Target, a TNase-like domain-containing protein from Acidimicrobiia: MTAPTAGPVEANAVVDFVVDGDTIDVIVDGREERVRLTGIDTPELARRDTGATAECFGEEATAFTTSLLPIGTPVRLERDVEGRDDYGRLLAYVYRADDGIFVNYEIVRQGYALPLTIPPNVTFSELMVDAARAAEADDAGLWSACAG

Starting minibinder: MVEELIEDIEELIELFKEGGSGEDMYKKFKKVMRTLREVLKSSEDFSEKEKLRIKVYANEFYLDFYNSRSSFSDEEEEDYKDFIRLLERIARRR

Computed backbone of the complex, before any changes:
């Protein structure tokens, strides 16, 4: 497991679809996998199949993740302790291959998500809390748009 | 109630400092998280920014609790005290 990087990393997956701000589909070894971005929680979109209601900034968070990870983007997926959730989704830290941007961190740092601490996958939880506090200090994203 | 949440947090910290069993601390921690969820869901008195801050503090507190084995560092103690101070300010407005 690695801290955020400042340069290219070796890809092991390719983005296929952005489901919402913290959930993407990728192709790994020719197979489609759904990835839940570890350590973060973006506002929800409305979902008819689960009955979830839209939360403030959910569409904006989805658009932001899509802007970071357009279809076809090579990425590196890194697991923490547990690699899948109870729904079978991959739990991963996602890095853009071409420049090493730590996508999970960037989403929080720019105000599109909050930290989500779920042990044992806590390797970067302190980093995510720090990112959220920096985003709040800057009134970034949801910190200004959802302030009421 | 925010007052109940403050009490739950303080009880958990006291149990931790007394060397409470892992099972007892986990049960109390779950109670804290339930009370927090109820407070956030049921109160129209919180600004949206305050709700976001409470969520960030709660994640930090959970991380501090998860990482601590026998004592909190000075920084960790300051973190939960800041959380309680935020909650107390909100409670006093009512």
């Amino acid at each position: 497991m690695t801290a955020p990087t400042a340069g290219p990393v070796e890809a092991n997956a390719v983005v296929d679809f952005v489901v919402d701000g913290d959930t993407i589909d990728v192709i790994v070894d020719g197979r489609e996998e759904r990835v839940r971005l570890t350590g973060i929680d973006t506002p929800e979109l409305a979902r008819r199949d689960t009955g979830a209601t839209a939360e403030c900034f959910g569409e904006e968070a989805t658009a932001f993740t899509t802007s970071l990870l357009p279809i076809g983007t090579p990425v590196r997926l890194e697991r923490d302790v547990e690699g899948r959730d109870d729904y079978g989704r991959l739990l991963a830290y996602v890095y853009r291959a071409d420049d090493g941007i730590f996508v999970n961190y960037e989403i929080v740092r720019q105000g599109y998500a909050l930290p989500l601490t779920i042990p044992p996958n806590v390797t970067f939880s302190e980093l995510m809390v720090d990112a959220a506090r920096a985003a709040e200090a800057d009134d970034a994203g949801l910190w200004s748009a959802c302030a009421g | 109630m925010v007052e109940e949440l403050i009490e739950d947090i303080e009880e958990l910290i006291e149990l931790f400092k007394e060397g409470g069993s892992g099972e007892d601390m986990y049960k109390k921690f779950k109670k804290v998280m339930r009370t927090l969820r109820e407070v956030l869901k049921s109160s129209e008195d919180f600004s949206e920014k305050e709700k976001l801050r409470i969520k960030v503090y709660a994640n930090e507190f959970y991380l501090d609790f998860y990482n601590s084995r026998s004592s909190f560092s000075d920084e960790e103690e300051e973190d939960y005290k800041d959380f309680i101070r935020l909650l107390e300010r909100i409670a006093r407005r009512r």

Every structure and binding outcome described here was predicted by computation, and none was measured.

## Trial 1

Carrying the binder mutations Glu48 to Lys, Glu60 to Gln and Leu63 to Glu, all in helix 3, the modelled complex appeared less stable than the starting one. Glu48 had grazed the target's Cys146, Glu60 had formed a salt bridge with its Arg133, and Leu63 had rested against its Ser125 and Glu126. The variant could not be placed reliably, perhaps because it neutralized the bridge and put an acid beside target Glu126. The starting design remained the current lead.

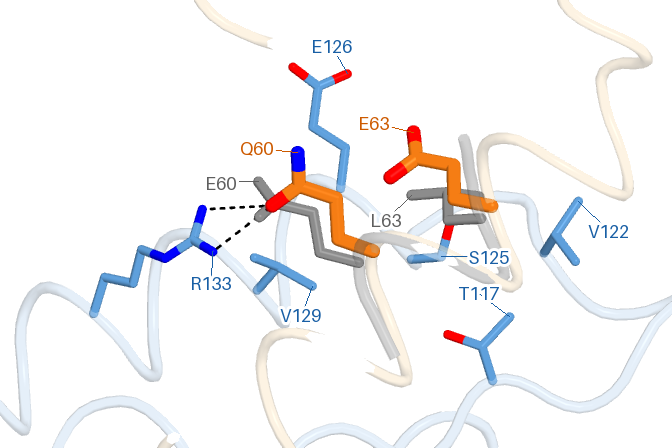
Leu63 to Glu and Glu60 to Gln, with old side chains gray, new ones orange, and target residues, including Glu126 and Arg133, blue. Here and below, any dashes link polar atoms that lie close in one sampled model; the text follows the consensus of the predictions, so the two can differ.

## Trial 2

Under Glu48 to Asp, Arg53 to Tyr and Glu60 to Ala, predicted affinity went down. In the current lead, Arg53 and Glu60 had paired with the target's Glu136 and Arg133, respectively. No dependable binding geometry emerged, but neither tyrosine nor alanine could have supplied the charge for those salt bridges.

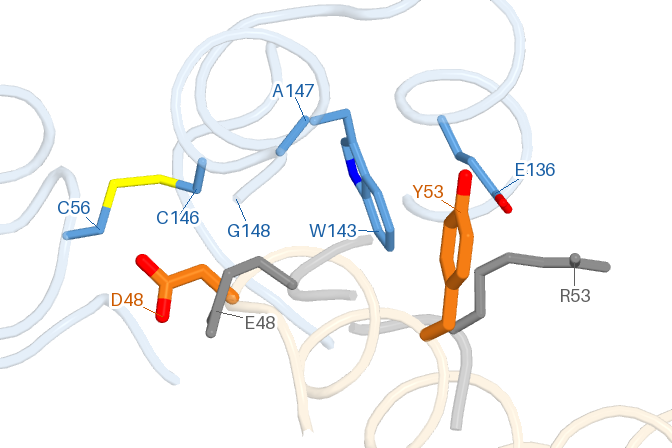
Arg53 to Tyr and Glu48 to Asp, with target Glu136, Trp143 and Cys146.

## Trial 3

Modelling suggested that, upon mutation of Asn59 to Ile and Tyr66 to Thr, the binder lost affinity. Asn59 had hydrogen-bonded to a target loop at Pro115 and Thr117, while Tyr66 had lain against that loop's Pro119 and Val122. The new arrangement was uncertain. Isoleucine's side chain cannot hydrogen-bond and threonine has little of tyrosine's reach, so either could have been responsible.

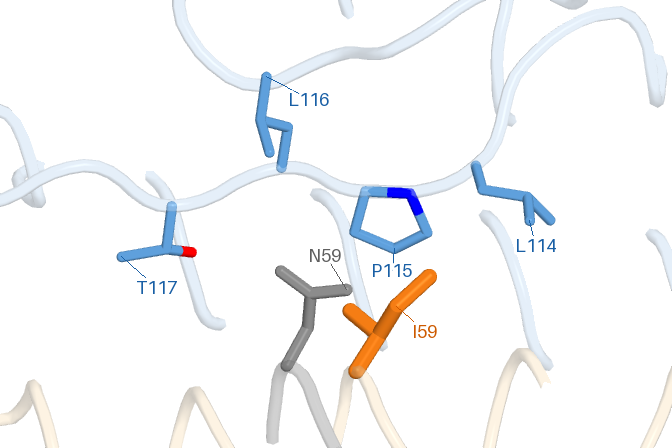
Asn59 to Ile, with target Pro115, Leu116 and Thr117.

## Trial 4

Together, Glu48 to Arg, Asn59 to Ser and Glu60 to Asp left the predicted strength of the interaction about the same. Arg48 settled against the target's Cys146, and Asp60 kept both the salt bridge to its Arg133 and the contact with its Val129. Ser59 preserved hydrogen bonds to target Pro115 and Thr117, though it engaged the loop less fully than asparagine. Small gains and losses may have cancelled, and the mutations were not kept.

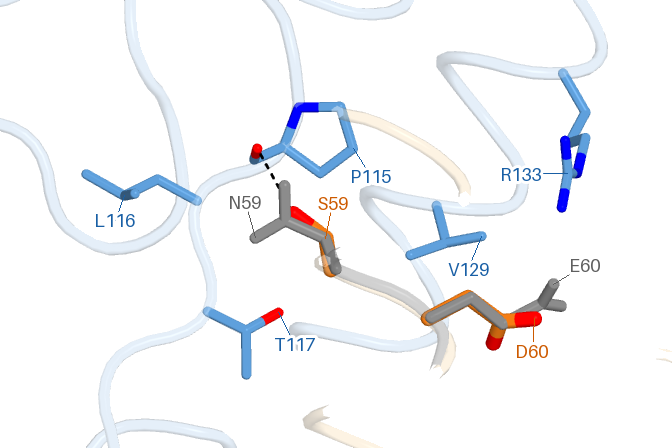
Asn59 to Ser and Glu60 to Asp, with target Pro115, Thr117 and Arg133.

## Trial 5

In the variant with Arg53 to Trp and Tyr62 to Phe, the binder's predicted hold on the target was weaker. Arg53 had touched the target's Trp143 while bridging to its Glu136, and Tyr62 had covered its Thr117 and Pro119. The variant found no convincing placement. Losing the charge at position 53 was again a plausible cause, though the missing tyrosine hydroxyl could also have mattered.

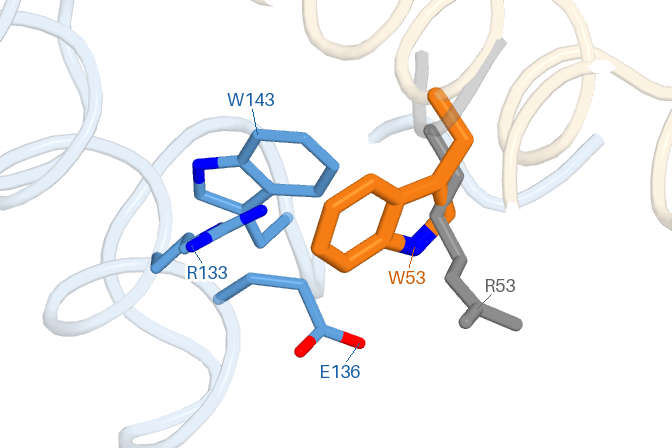
Arg53 to Trp, with target Arg133, Glu136 and Trp143.

## Trial 6

Carrying Glu48 to Phe, Lys49 to Phe and Tyr66 to Ala, the computed complex appeared less stable than the current lead. Lys49 had formed a salt bridge with the target's Asp139 and leaned on its Ala147. The new contacts were unresolved, but phenylalanine could not replace that charge, and alanine probably left target Pro119 and Val122 less covered.

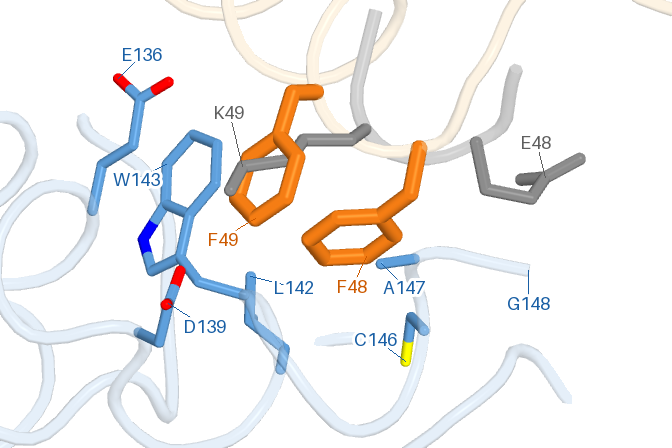
Lys49 to Phe and Glu48 to Phe, overlaid on the earlier design's pose, with target Asp139, Cys146 and Ala147.

## Trial 7

Under Glu48 to Lys alone, predicted affinity went up sharply, and the variant became the current lead. Glutamate had brushed the target's Cys146, and lysine only skimmed its Cys146, Ala147 and Gly148, too little to explain the gain. The charge reversal may have suited a target region bearing Glu136 and Asp139, although arginine had brought no net benefit alongside other mutations in trial 4. The result also pointed to the mutations at 60 or 63 as the source of the loss in trial 1.

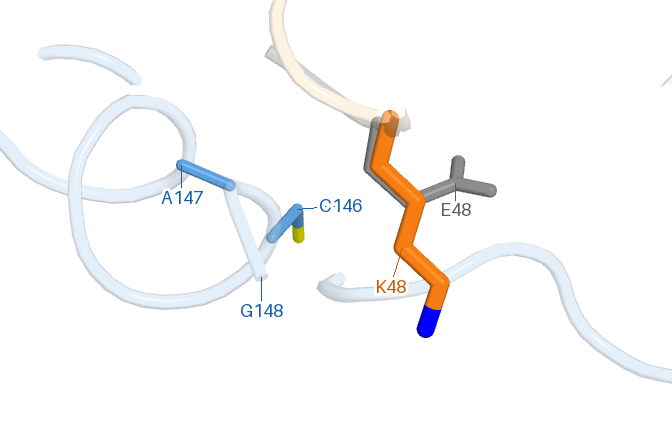
Glu48 to Lys, with target Cys146, Ala147 and Gly148.

## Trial 8

Modelling suggested that, with Leu52 to Ala, Tyr57 to Lys and Leu63 to Phe, the binder lost much of its affinity. In the current lead, Leu52 had nestled against the target's Leu142 and Trp143, Tyr57 against its Arg133, and Leu63 against its Val122, Ser125 and Glu126. Without a trustworthy pose, the candidate causes were lost hydrophobic contact at 52, charge repulsion at 57 and crowding at 63.

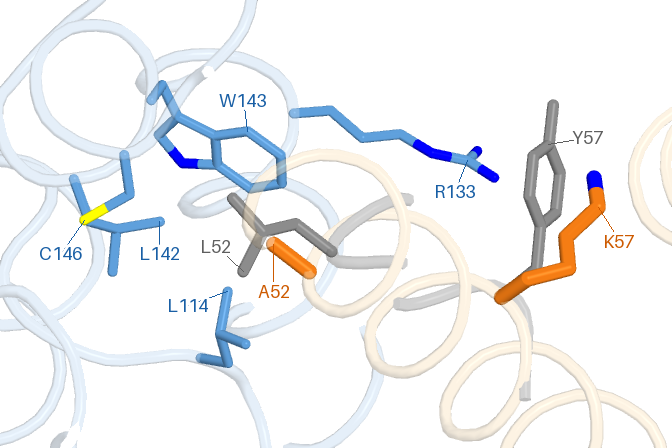
Leu52 to Ala and Tyr57 to Lys, with target Arg133, Leu142 and Trp143.

## Trial 9

The main finding for Leu52 to Val with Val56 to Glu was a greatly weakened predicted interaction. Both original side chains had touched the target's Trp143, with Val56 also meeting its Ala132. The binding mode was left unclear, but shortening one nonpolar residue and charging the other probably suited this hydrophobic patch poorly.

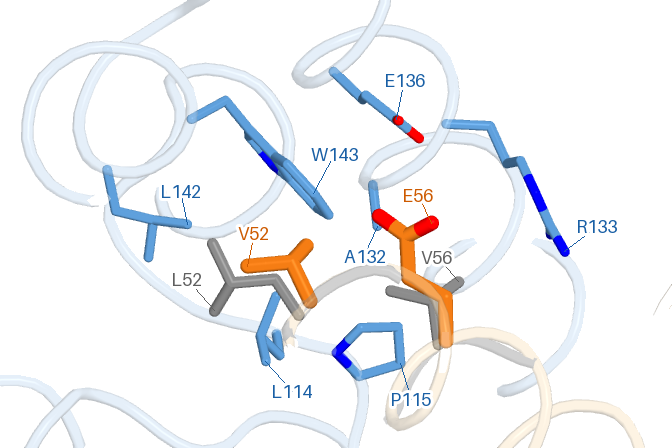
Val56 to Glu and Leu52 to Val, overlaid on the earlier design's pose, with target Ala132, Leu142 and Trp143.

## Trial 10

In the variant with Val56 to Pro and Glu75 to Asp, the binder's modelled hold was far weaker. Glu75, in helix 4, had sat near the like-charged target Glu126, and aspartate kept that charge. No reliable complex was obtained. Proline seemed the likelier cause, since it lacks a backbone amide hydrogen and could have distorted helix 3 where Val56 had met target Ala132 and Trp143.

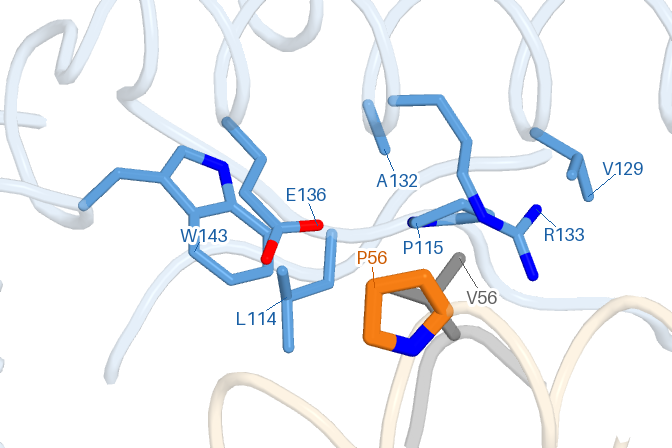
Val56 to Pro, overlaid on the earlier design's pose, with target Ala132 and Trp143.

## Trial 11

Carrying Tyr62 to Gly, Leu63 to Ile and Tyr66 to Asp, the predicted complex appeared far less stable than the current lead. Gly62 made no lasting contact where tyrosine had covered target Thr117 and Pro119. Ile63 met the target's Thr117 instead of its Val122, Ser125 and Glu126, and Asp66 only grazed its Pro119, whereas tyrosine had also reached its Pro120 and Val122. The binder's unchanged Asn59 lost hydrogen bonds to this loop too, suggesting that the surrounding packing had helped position it.

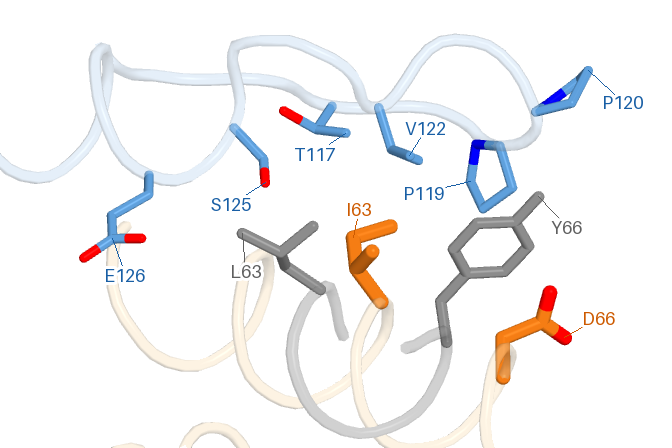
Leu63 to Ile and Tyr66 to Asp, with target Thr117, Pro119 and Val122.

## Trial 12

Under Tyr66 to Asn and Asn67 to Ile, computed affinity fell steeply. Asn67 had scarcely reached the target's Val122, while Tyr66 had spanned its Pro119, Pro120 and Val122. The variant's position was uncertain, but aromatic rings sit well on prolines, making the loss of tyrosine the more plausible explanation.

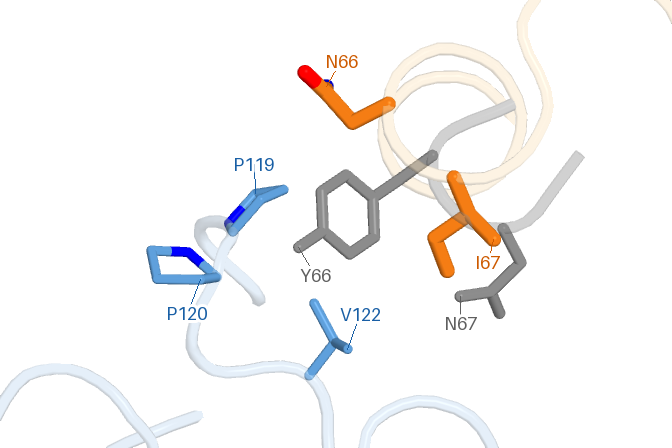
Tyr66 to Asn and Asn67 to Ile, with target Pro119, Pro120 and Val122.

## Trial 13

Modelling suggested that, upon mutation of Lys49 to Asn and Leu52 to Phe, the binder lost a great deal of affinity. No clear pose was available to inspect. Asparagine could not have kept the salt bridge to the target's Asp139, and a rigid ring may have fitted poorly where leucine had met its Leu142 and Trp143.

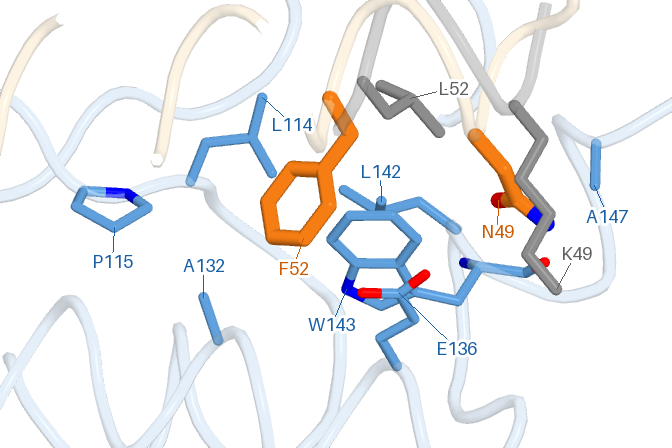
Leu52 to Phe and Lys49 to Asn, overlaid on the earlier design's pose, with target Leu142, Trp143 and Ala147.

## Trial 14

The combined effect of Lys49 to Arg, Leu52 to Met and Lys55 to Gln was to strengthen the predicted interaction. Arg49 kept the salt bridge to the target's Asp139, added one to its Glu136, and hydrogen-bonded to its backbone at Glu136 and Trp143. The arginine's own backbone also bonded to that of target Ala147.

Met52 retained the contacts with target Leu142 and Trp143 and extended to Leu114 and Cys146, perhaps because a long, flexible chain could follow that surface. Gln55 touched target Leu114 as lysine had, and the binder's Val56 gained contact with target Pro115. No mutation could be credited alone, and all three joined Lys48 in the current lead.

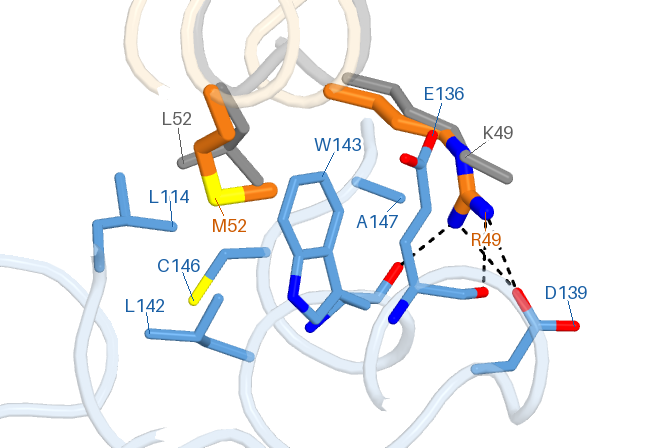
Lys49 to Arg and Leu52 to Met, with target Leu114, Glu136, Asp139 and Trp143.

## Trial 15

In the variant with Arg53 to Lys and Tyr62 to His, the binder's predicted hold was stronger. Lys53 preserved the salt bridge to target Glu136 and also lay against that residue. His62 kept a ring against target Thr117 and Pro119 while adding a hydrogen bond to the Thr117 backbone. Elsewhere, the binder's Arg49 lost its salt bridge to target Glu136, and Val56 its contact with target Pro115. The gains apparently outweighed these losses, and both mutations were kept.

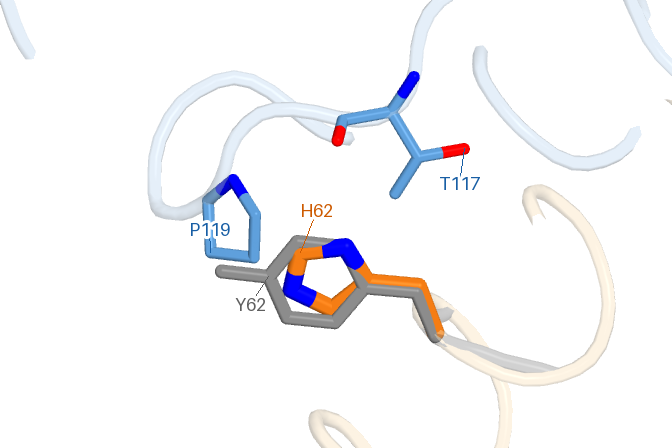
Tyr62 to His, with target Thr117 and Pro119.

## Final design

The best design combined Lys48, Arg49, Met52, Lys53, Gln55 and His62. Its interface was modelled with confidence, and it was predicted to bind far better than the start.

Final sequence: MVEELIEDIEELIELFKEGGSGEDMYKKFKKVMRTLREVLKSSEDFSKREKMKIQVYANEFHLDFYNSRSSFSDEEEEDYKDFIRLLERIARRR

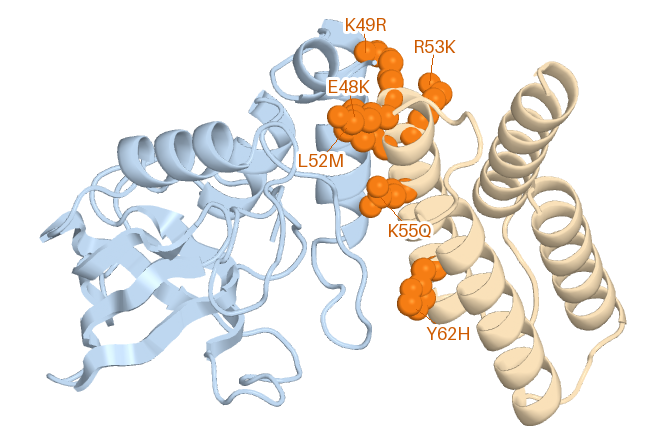
The whole final complex, with the target pale blue, the binder pale orange, and side chains that differ from the start as orange spheres.

## What the predictions favored

Helix 3 of the binder carried the interface. The predictions favored complementary charges along it: arginine at 49 for target Asp139 and the nearby backbone, lysine at 53 for target Glu136, and an acid at 60 for target Arg133, which binder Tyr57 also touched. Lysine in place of glutamate at 48 was the only individually demonstrated predicted gain, despite minimal contact.

Around the target's Trp143, the preferred binder residues were a flexible, nonpolar methionine at 52 and a compact valine at 56. The target loop from Pro115 to Val122 was best served by hydrogen-bonding asparagine at 59, a polar ring at 62, leucine at 63 and an aromatic tyrosine at 66.

The changes to avoid were all inferred from combined mutations: removing the charge at 49, 53 or 60, placing a short or aromatic residue at 52, putting an acid or proline at 56, replacing Leu63, and stripping the rings from 62 or 66.